# Fitting a nanobody to the strands and loops of a NUDIX domain protein

The target, a NUDIX domain-containing protein, offered a chemically mixed site. Its strands and neighbouring loops placed glutamates and arginines beside aromatic and aliphatic side chains, so a binder had to cover nonpolar surface while accommodating charges of both signs. The binder was a 116-residue nanobody, numbered here sequentially along its chain. All structures and binding changes described below were computed by a predictive model, and none was measured.

Target sequence: MSEVLVVAKAYAYVTRPTSESSLLLFEHPHPDKGIQVPKGGIEDGEDPREAVVRELREETGIDAHREVSFLAEDTWEHPEKQKRYRRHFFRVTVEDSRDEWVHTVTGSGSDAGDDYRCFFADPTEVRVDADMDDYLDRL

Starting nanobody: EVKLVESGGGLVQPGGSLRLSCAASGSISSLAKMGWYRQTPGKQRDLVADILRFGLTRYGDSVKGRFTISRDNTKNTVYLQMNSLKPEDTAVYYCYGNNFGLSDYWGQGTQVTVSS

Computed backbone of the complex, before any changes:
């Protein structure tokens, strides 16, 4: 039997010191996808902390951060697909004055060129996609 | 319960202007996203424009440069300034509000007719 492919992923819970109850989220342009946190695959040989910073830049345009700290790691099974993710969650503290903006995704992934509508919001008021909010209690 | 109440529709000549308003009332604070969709008979509702809480806007391709959306968060009201109106803009215009996936709110709709 072949094993189910496991993909390593990094997820960013991005906060600002001036508004600690707000989380950086984005609205995906595809109608079947919901509100998400910045996230993406960890490349071969890449430190998960480096991956989360890279994905933050690629998906939101935020290029600077104060702090990256580990929150949680788990294995997540996609409810409808034959995929398993090794998920790594990080708190990323930033000083970004924008409350809402559009970022065109960079990098080489399948979402490159998509326009993400980025915003900070209280995550208890938003339905976040695909269990990406599982570890907000660790903030 | 949140209610959305539109006003400002009506009959206008081609090249004319109208301003739509939509006030949100009820037991909710400001909505994360407010905007306008329009529908002609036999078609699905199409995005006209929406605006996020702090002013980030989005427009349908057919209205860019002619329509301007704005909001007043102290009044929980969204506005659509429609300039250079064309017969193709004739539709029922629906106010729309959303807190990103928890609840969708729709107004009753207001008719805009652009005809000579």

In the starting model, the nanobody's Lys33 in CDR1 formed a salt bridge with target Glu27, and Asp50 in CDR2 formed another with target Arg117. The CDR2 stretch from Leu52 to Leu56 lay against target Glu100 and its surroundings. In CDR3, Phe100 rested on target Ile35, Phe119 and Val126 and shared a main-chain hydrogen bond with Arg127. Each step introduced two mutations into the running best.

## Step 1: G101S and L102G

Carrying G101S and L102G, the nanobody formed a stronger predicted interaction with the target than the starting design did. In CDR3, Leu102 had leaned on target Glu125, whereas glycine only grazed target Arg127. Serine at binder position 101 kept the glycine's light contact with Arg127 and added one with Glu125.

Leucine is an indifferent partner for a carboxylate, so small residues may have suited this charged loop better, although the contacts gave no clear explanation. Both mutations were carried forward.

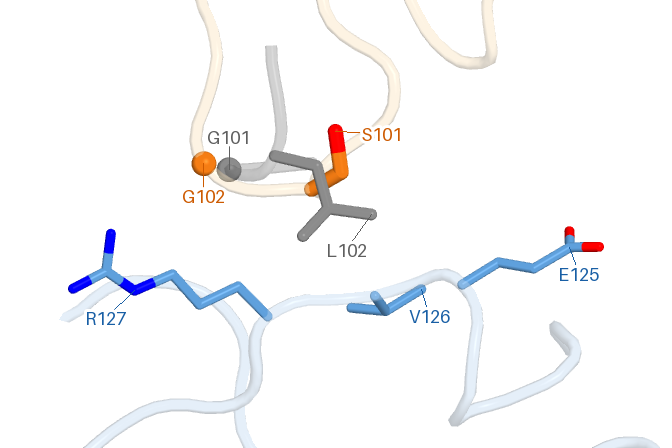
G101S and L102G near target Glu125, Val126 and Arg127, with old side chains in gray, new ones in orange and target residues in blue. Each close-up shows one of several predicted models, with close polar atoms joined by dashes; the text follows the consensus of the predictions, so the two can differ.

## Step 2: L56V and R58N

With L56V and R58N in place, predicted binding fell. In CDR2, Leu56 had touched target Glu100, Trp101, Val102 and Arg117, with a backbone hydrogen bond to Glu100. Valine lost that bond and the Val102 contact. The binder's Arg58 had lain against target Arg117, which asparagine scarcely reached.

Removing a positive charge beside Arg117 might have seemed helpful, but arginines can stack, and the lost packing may have mattered more. A new contact between the binder's Phe100 and target Glu27 did not compensate, and the pair was dropped.

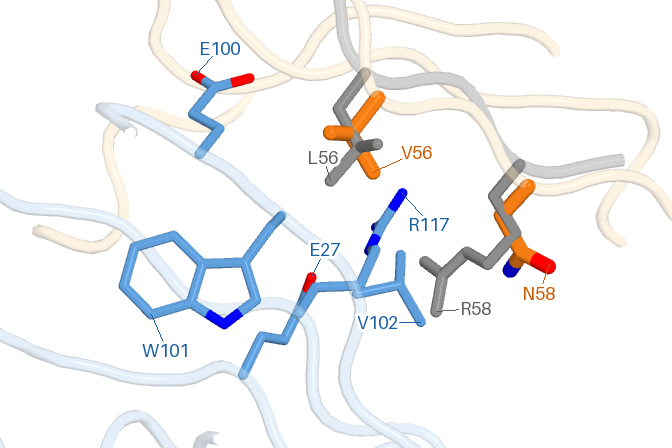
L56V and R58N beside target Glu27, Glu100, Trp101, Val102 and Arg117.

## Step 3: G55S and T57I

G55S and T57I likely favored complex formation. In the running best, Gly55 of CDR2 had only brushed target Glu100, while serine made both a backbone hydrogen bond and a second hydrogen bond to it. A small hydroxyl side chain is a natural partner for a glutamate. Ile57, like the threonine before it, hardly met target Arg117.

The surrounding loop also adjusted. The binder's Arg53 exchanged its backbone hydrogen bond to Glu100 for a salt bridge, Leu52 moved from Glu100 onto target Glu27 and Phe119, and Phe54 left target Asp99. Better pairing with Glu100 was a plausible cause of the gain, though neither mutation was tested alone. Both joined the running best.

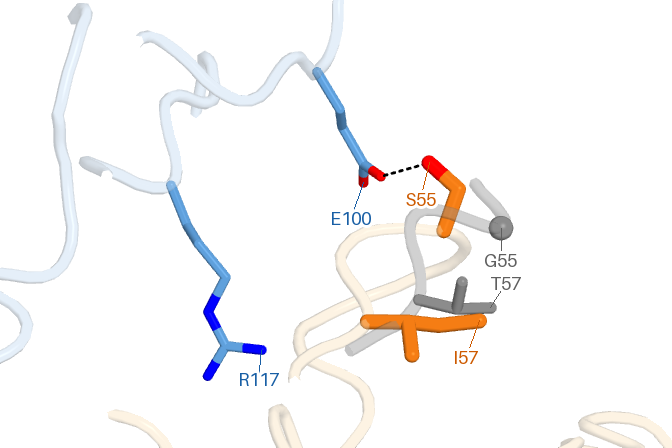
G55S and T57I with target Glu100 and Arg117.

## Step 4: L56V and R58N in the new background

Carrying L56V and R58N, the updated nanobody made a weaker modelled interaction than the running best. Leu56 had by now gained packing against target Phe119 and a backbone hydrogen bond to Arg117. Valine lost both, though it touched target Val102. The binder's Arg58 had acquired a salt bridge to target Glu27, which asparagine gave up along with the packing against Arg117.

The previous rearrangement also partly reversed: the binder's Leu52 returned to target Glu100, and Arg53 fell back from a salt bridge to a backbone hydrogen bond. Failure in both backgrounds suggested that at least one of the longer side chains was needed for its reach. Leu56 and Arg58 stayed.

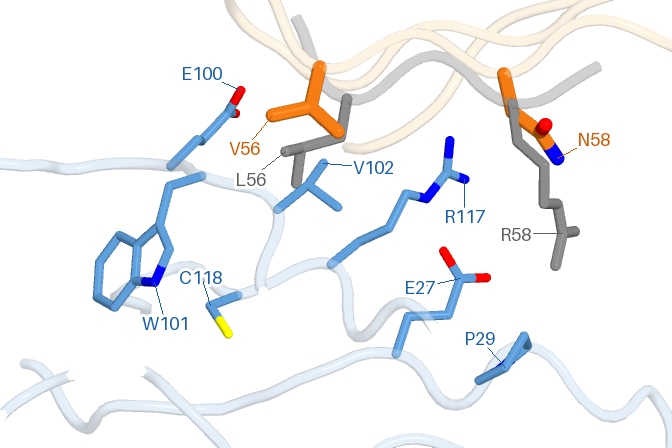
L56V and R58N among target Glu27, Pro29, Glu100, Trp101, Val102, Arg117 and Cys118.

## Step 5: F54R and F100L

With F54R and F100L in place, computed binding rose. Arginine at CDR2 position 54 kept the backbone hydrogen bond to target Glu100 but lost the phenylalanine's packing against it. In CDR3, Leu100 preserved the contacts with target Ile35, Phe119 and Val126 and the main-chain bond to Arg127.

No new contact accounted for the gain. A positive charge near the target's acidic residues may have helped, or leucine may have fitted the nonpolar patch more comfortably. Both mutations were retained.

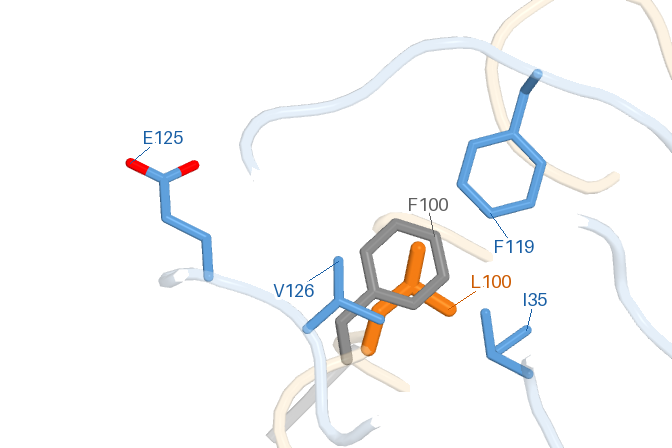
F100L against target Ile35, Phe119, Glu125 and Val126.

## Step 6: S30T and N98S

S30T and N98S likely left complex formation essentially unaffected. Neither position 30 in CDR1 nor position 98 in CDR3 engaged the target consistently, before or after mutation. Elsewhere, the binder's Ser55 lost one hydrogen bond to target Glu100 and Leu100 lost touch with target Ile35, so those individual contacts appeared dispensable here. The running best was unchanged.

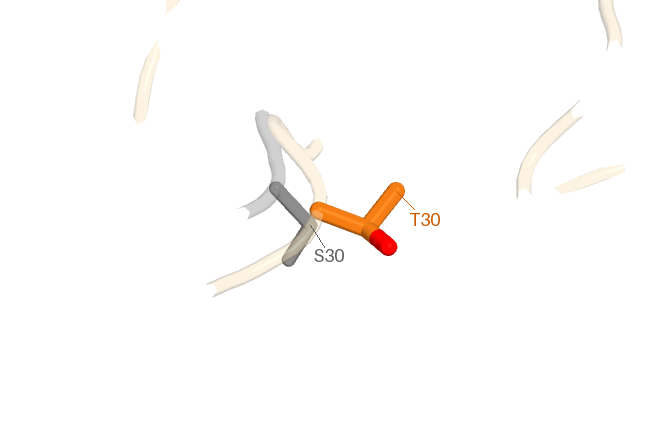
S30T, with no target residue close enough to be drawn.

## Step 7: S30T and A32M

Carrying S30T and A32M, the nanobody roughly matched the running best in predicted binding. Thr30 again stayed clear of the target. Methionine at CDR1 position 32 reached target Val126, where alanine had made no lasting contact. This was a reasonable nonpolar pairing, but the extra contact brought no evident benefit, and neither mutation was kept.

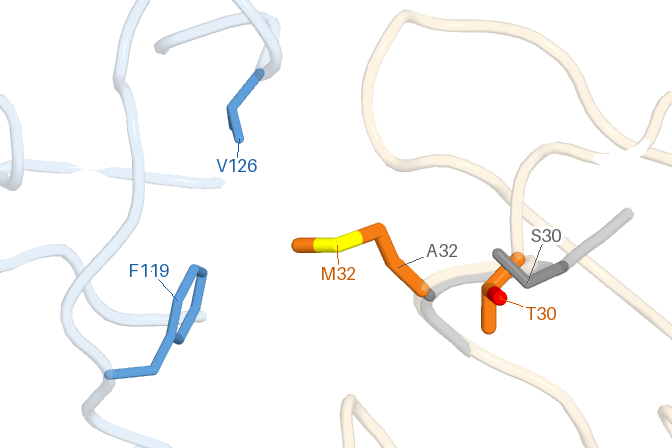
A32M and S30T, shown with target Phe119 and Val126.

## Step 8: D50I and L52E

With D50I and L52E in place, predicted binding fell sharply, and the model could no longer place the nanobody reliably. In CDR2, Asp50 had formed the salt bridge to target Arg117, and Leu52 had nestled against target Glu27, Arg117 and Phe119.

Isoleucine could not supply the charge, while glutamate would have put a carboxylate beside Glu27 and an aromatic ring. Either could have been costly, though without a dependable structure this remained an inference. The pair was rejected.

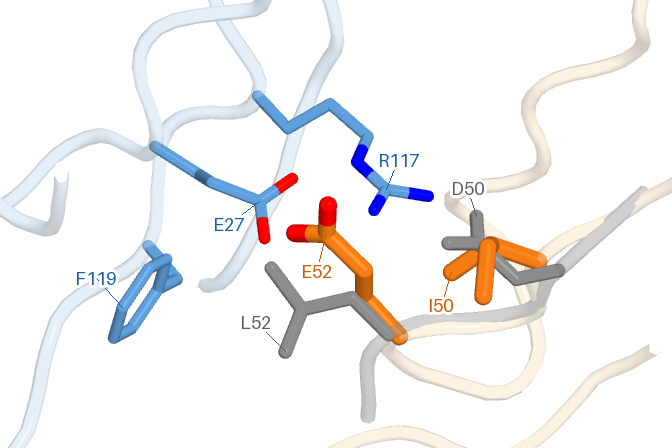
D50I and L52E laid onto the earlier design's pose, near target Glu27, Arg117 and Phe119.

## Step 9: S55G and S101G

S55G and S101G likely disfavored complex formation severely, and no convincing binding arrangement emerged. The binder's Ser55 had hydrogen-bonded to target Glu100, while Ser101 had only skimmed target Glu125, Val126 and Arg127. Glycines removed both hydroxyls and may have loosened both loops. The starting design had docked with these same glycines, however, so their cost apparently depended on the surrounding sequence. Both serines stayed.

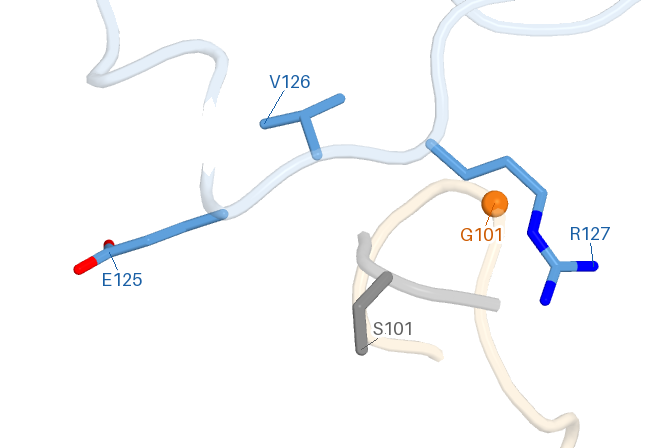
S101G laid onto the earlier design's pose, beside target Glu125, Val126 and Arg127.

## Step 10: L52S and L56V

Carrying L52S and L56V, the nanobody had a far weaker predicted interaction than the running best, and its position on the target became uncertain. The two CDR2 leucines had both covered target Arg117 and Phe119, with Leu52 extending to Glu27 and Leu56 to Glu100 and Trp101. Shortening both probably removed too much nonpolar contact from these strands. The leucines were kept.

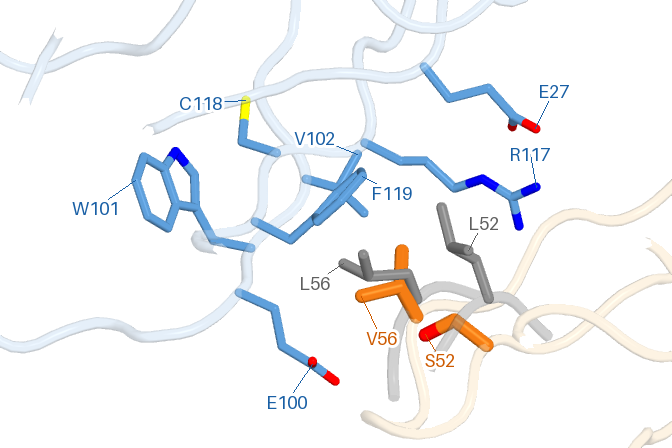
L52S and L56V laid onto the earlier design's pose, with target Glu27, Glu100, Trp101, Val102, Arg117, Cys118 and Phe119.

## Step 11: S55G and L100F

With S55G and L100F in place, modelled binding dropped steeply, leaving no trustworthy pose. The binder lost the Ser55 hydroxyl beside target Glu100 and regained a ring where Leu100 had met target Ile35, Phe119 and Val126. Phenylalanine had made those same contacts earlier, so a simple clash seemed unlikely. Suspicion fell on S55G, shared with step 9, and the variant was set aside.

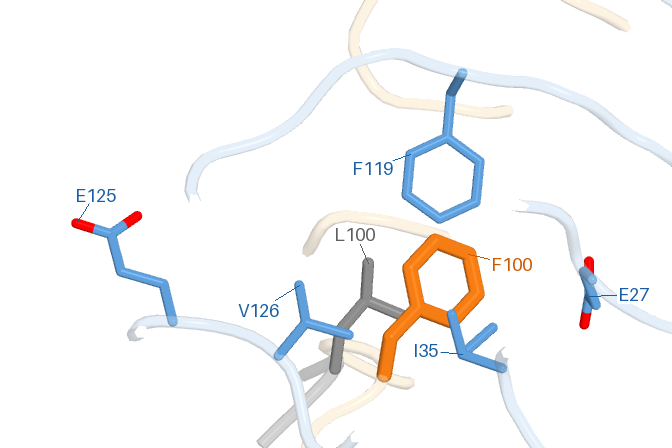
L100F with target Glu27, Ile35, Phe119, Glu125 and Val126.

## Step 12: R58F and L100P

R58F and L100P likely weighed heavily against complex formation. Phenylalanine at binder position 58 forfeited the salt bridge to target Glu27 and made only glancing contact with Arg117. Proline in CDR3 kept the main-chain bond to target Arg127 and the packing against Val126, but no longer reached Ile35 or Phe119.

Both loops thus lost contacts, which probably outweighed a new one between the binder's Leu31 and target Ala121. Neither mutation was adopted.

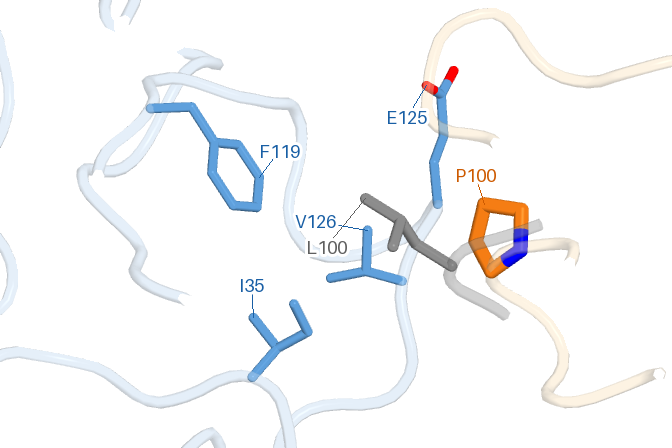
L100P facing target Ile35, Phe119, Glu125 and Val126.

## Step 13: R54F and S55G

Carrying R54F and S55G, the nanobody was predicted to bind much more weakly than the running best, with no well-defined pose. The binder's Arg54 and Ser55 had both hydrogen-bonded to target Glu100, and the reversions stripped a positive charge and a hydroxyl from beside that acid.

S55G had now failed with three different partners. That pointed to a role for Ser55 in this background, although it never isolated one. The running best stood.

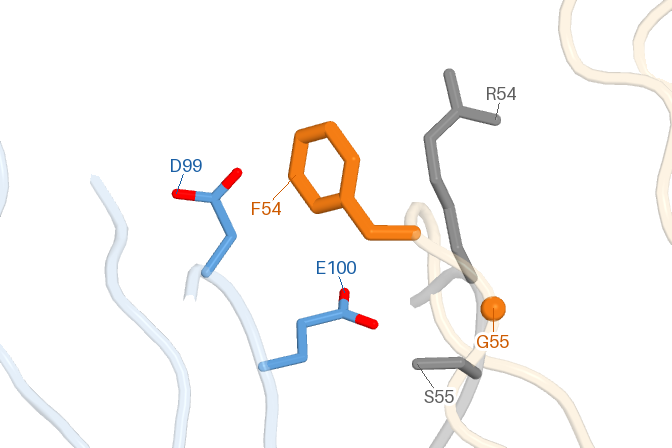
R54F and S55G next to target Asp99 and Glu100.

## Step 14: D50Y and L52W

With D50Y and L52W in place, computed binding fell a long way, and the model found no dependable placement. Tyrosine removed the binder's Asp50 charge opposite target Arg117, and tryptophan put a large ring where Leu52 had fitted against target Glu27, Arg117 and Phe119. Aromatic rings can pair with arginine, but here any such benefit was probably outweighed by crowding or the missing salt bridge. Both were discarded.

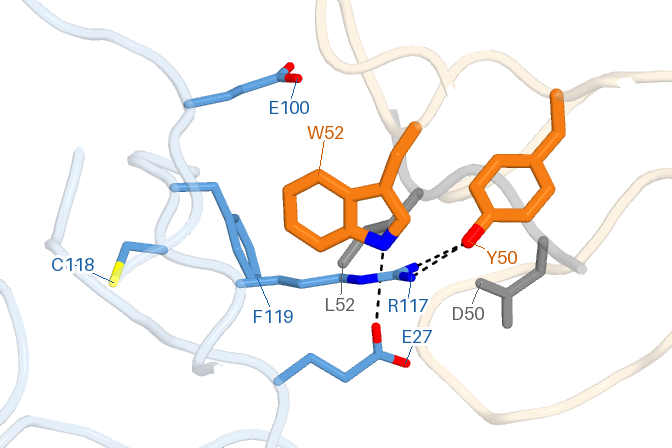
D50Y and L52W with target Glu27, Glu100, Arg117, Cys118 and Phe119.

## Step 15: D50Y and S101E

D50Y and S101E likely disfavored complex formation strongly, and the docking was again unresolved. The binder lost the acid that paired with target Arg117 and gained one where Ser101 had lightly touched target Glu125, Val126 and Arg127. That glutamate could have met either repulsion or attraction. Since this failure occurred with Leu52 intact, loss of Asp50 was the simplest explanation shared with steps 8 and 14. The pair was not kept.

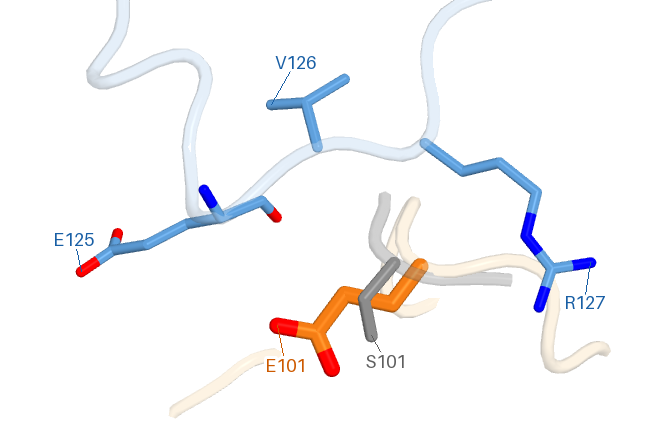
S101E laid onto the earlier design's pose, near target Glu125, Val126 and Arg127.

## Step 16: L100I and G102D

Carrying L100I and G102D, the nanobody formed a weaker predicted interaction than the running best. Isoleucine in CDR3 retained only the contact with target Val126, losing Ile35, Phe119 and the main-chain bond to Arg127. Aspartate made no persistent contact, whereas the binder's Gly102 had at least grazed Arg127.

Isoleucine branches closer to the backbone than leucine, which may have shortened its reach into the patch, though the aspartate could also have shifted the loop. Neither mutation was carried forward.

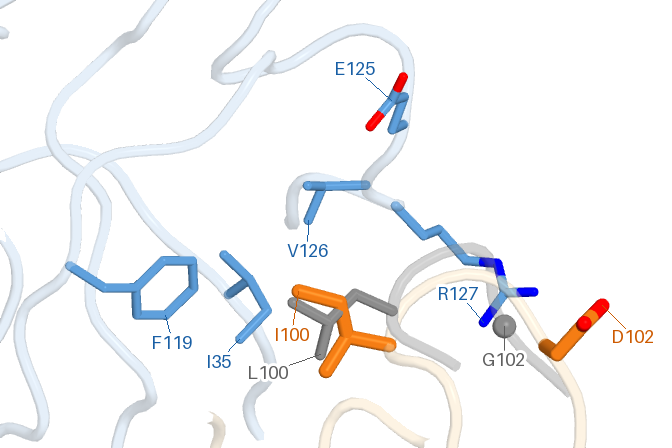
L100I and G102D with target Ile35, Phe119, Glu125, Val126 and Arg127.

## The final design

The best design was the one from step 5, carrying F54R, G55S, T57I, F100L, G101S and L102G. Its predicted binding was far better than that of the starting nanobody, and its interface was modelled with confidence.

Final nanobody: EVKLVESGGGLVQPGGSLRLSCAASGSISSLAKMGWYRQTPGKQRDLVADILRRSLIRYGDSVKGRFTISRDNTKNTVYLQMNSLKPEDTAVYYCYGNNLSGSDYWGQGTQVTVSS

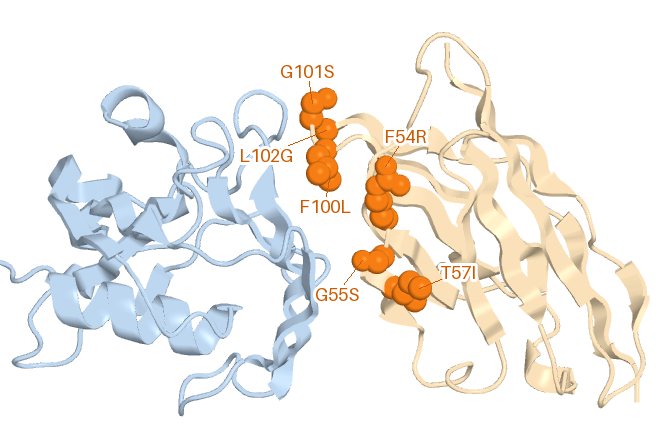
The final complex, with the target in pale blue, the nanobody in pale orange and the side chains that differ from the start as orange spheres.

## What this target wants from a binder

Because mutations came in pairs, the preferences at single positions remained inferences. The predictions favored complementary charges along the target's strands: binder Asp50 against target Arg117, Lys33 and Arg58 against Glu27, and Arg53 against Glu100. Arg53 also lay on target Phe119 and hydrogen-bonded to the Phe120 backbone. Beside Glu100, the favored loop carried Arg54 and a small hydrogen-bonding serine at position 55.

They also favored nonpolar side chains of the right reach around target Phe119. Leucines served at binder positions 52 and 56. At position 100, leucine or phenylalanine spanned target Ile35, Phe119 and Val126 while the backbone bonded to Arg127. Small residues suited binder positions 101 and 102, and the changes tried at 30, 32 and 98 made little difference.

The predictions argued against removing the Asp50 charge, replacing Arg58, shortening Leu56, or returning position 55 to glycine in the final background. They likewise disfavored variants with a polar or bulky residue at binder position 52, proline or isoleucine at 100, or an acid at 101 or 102.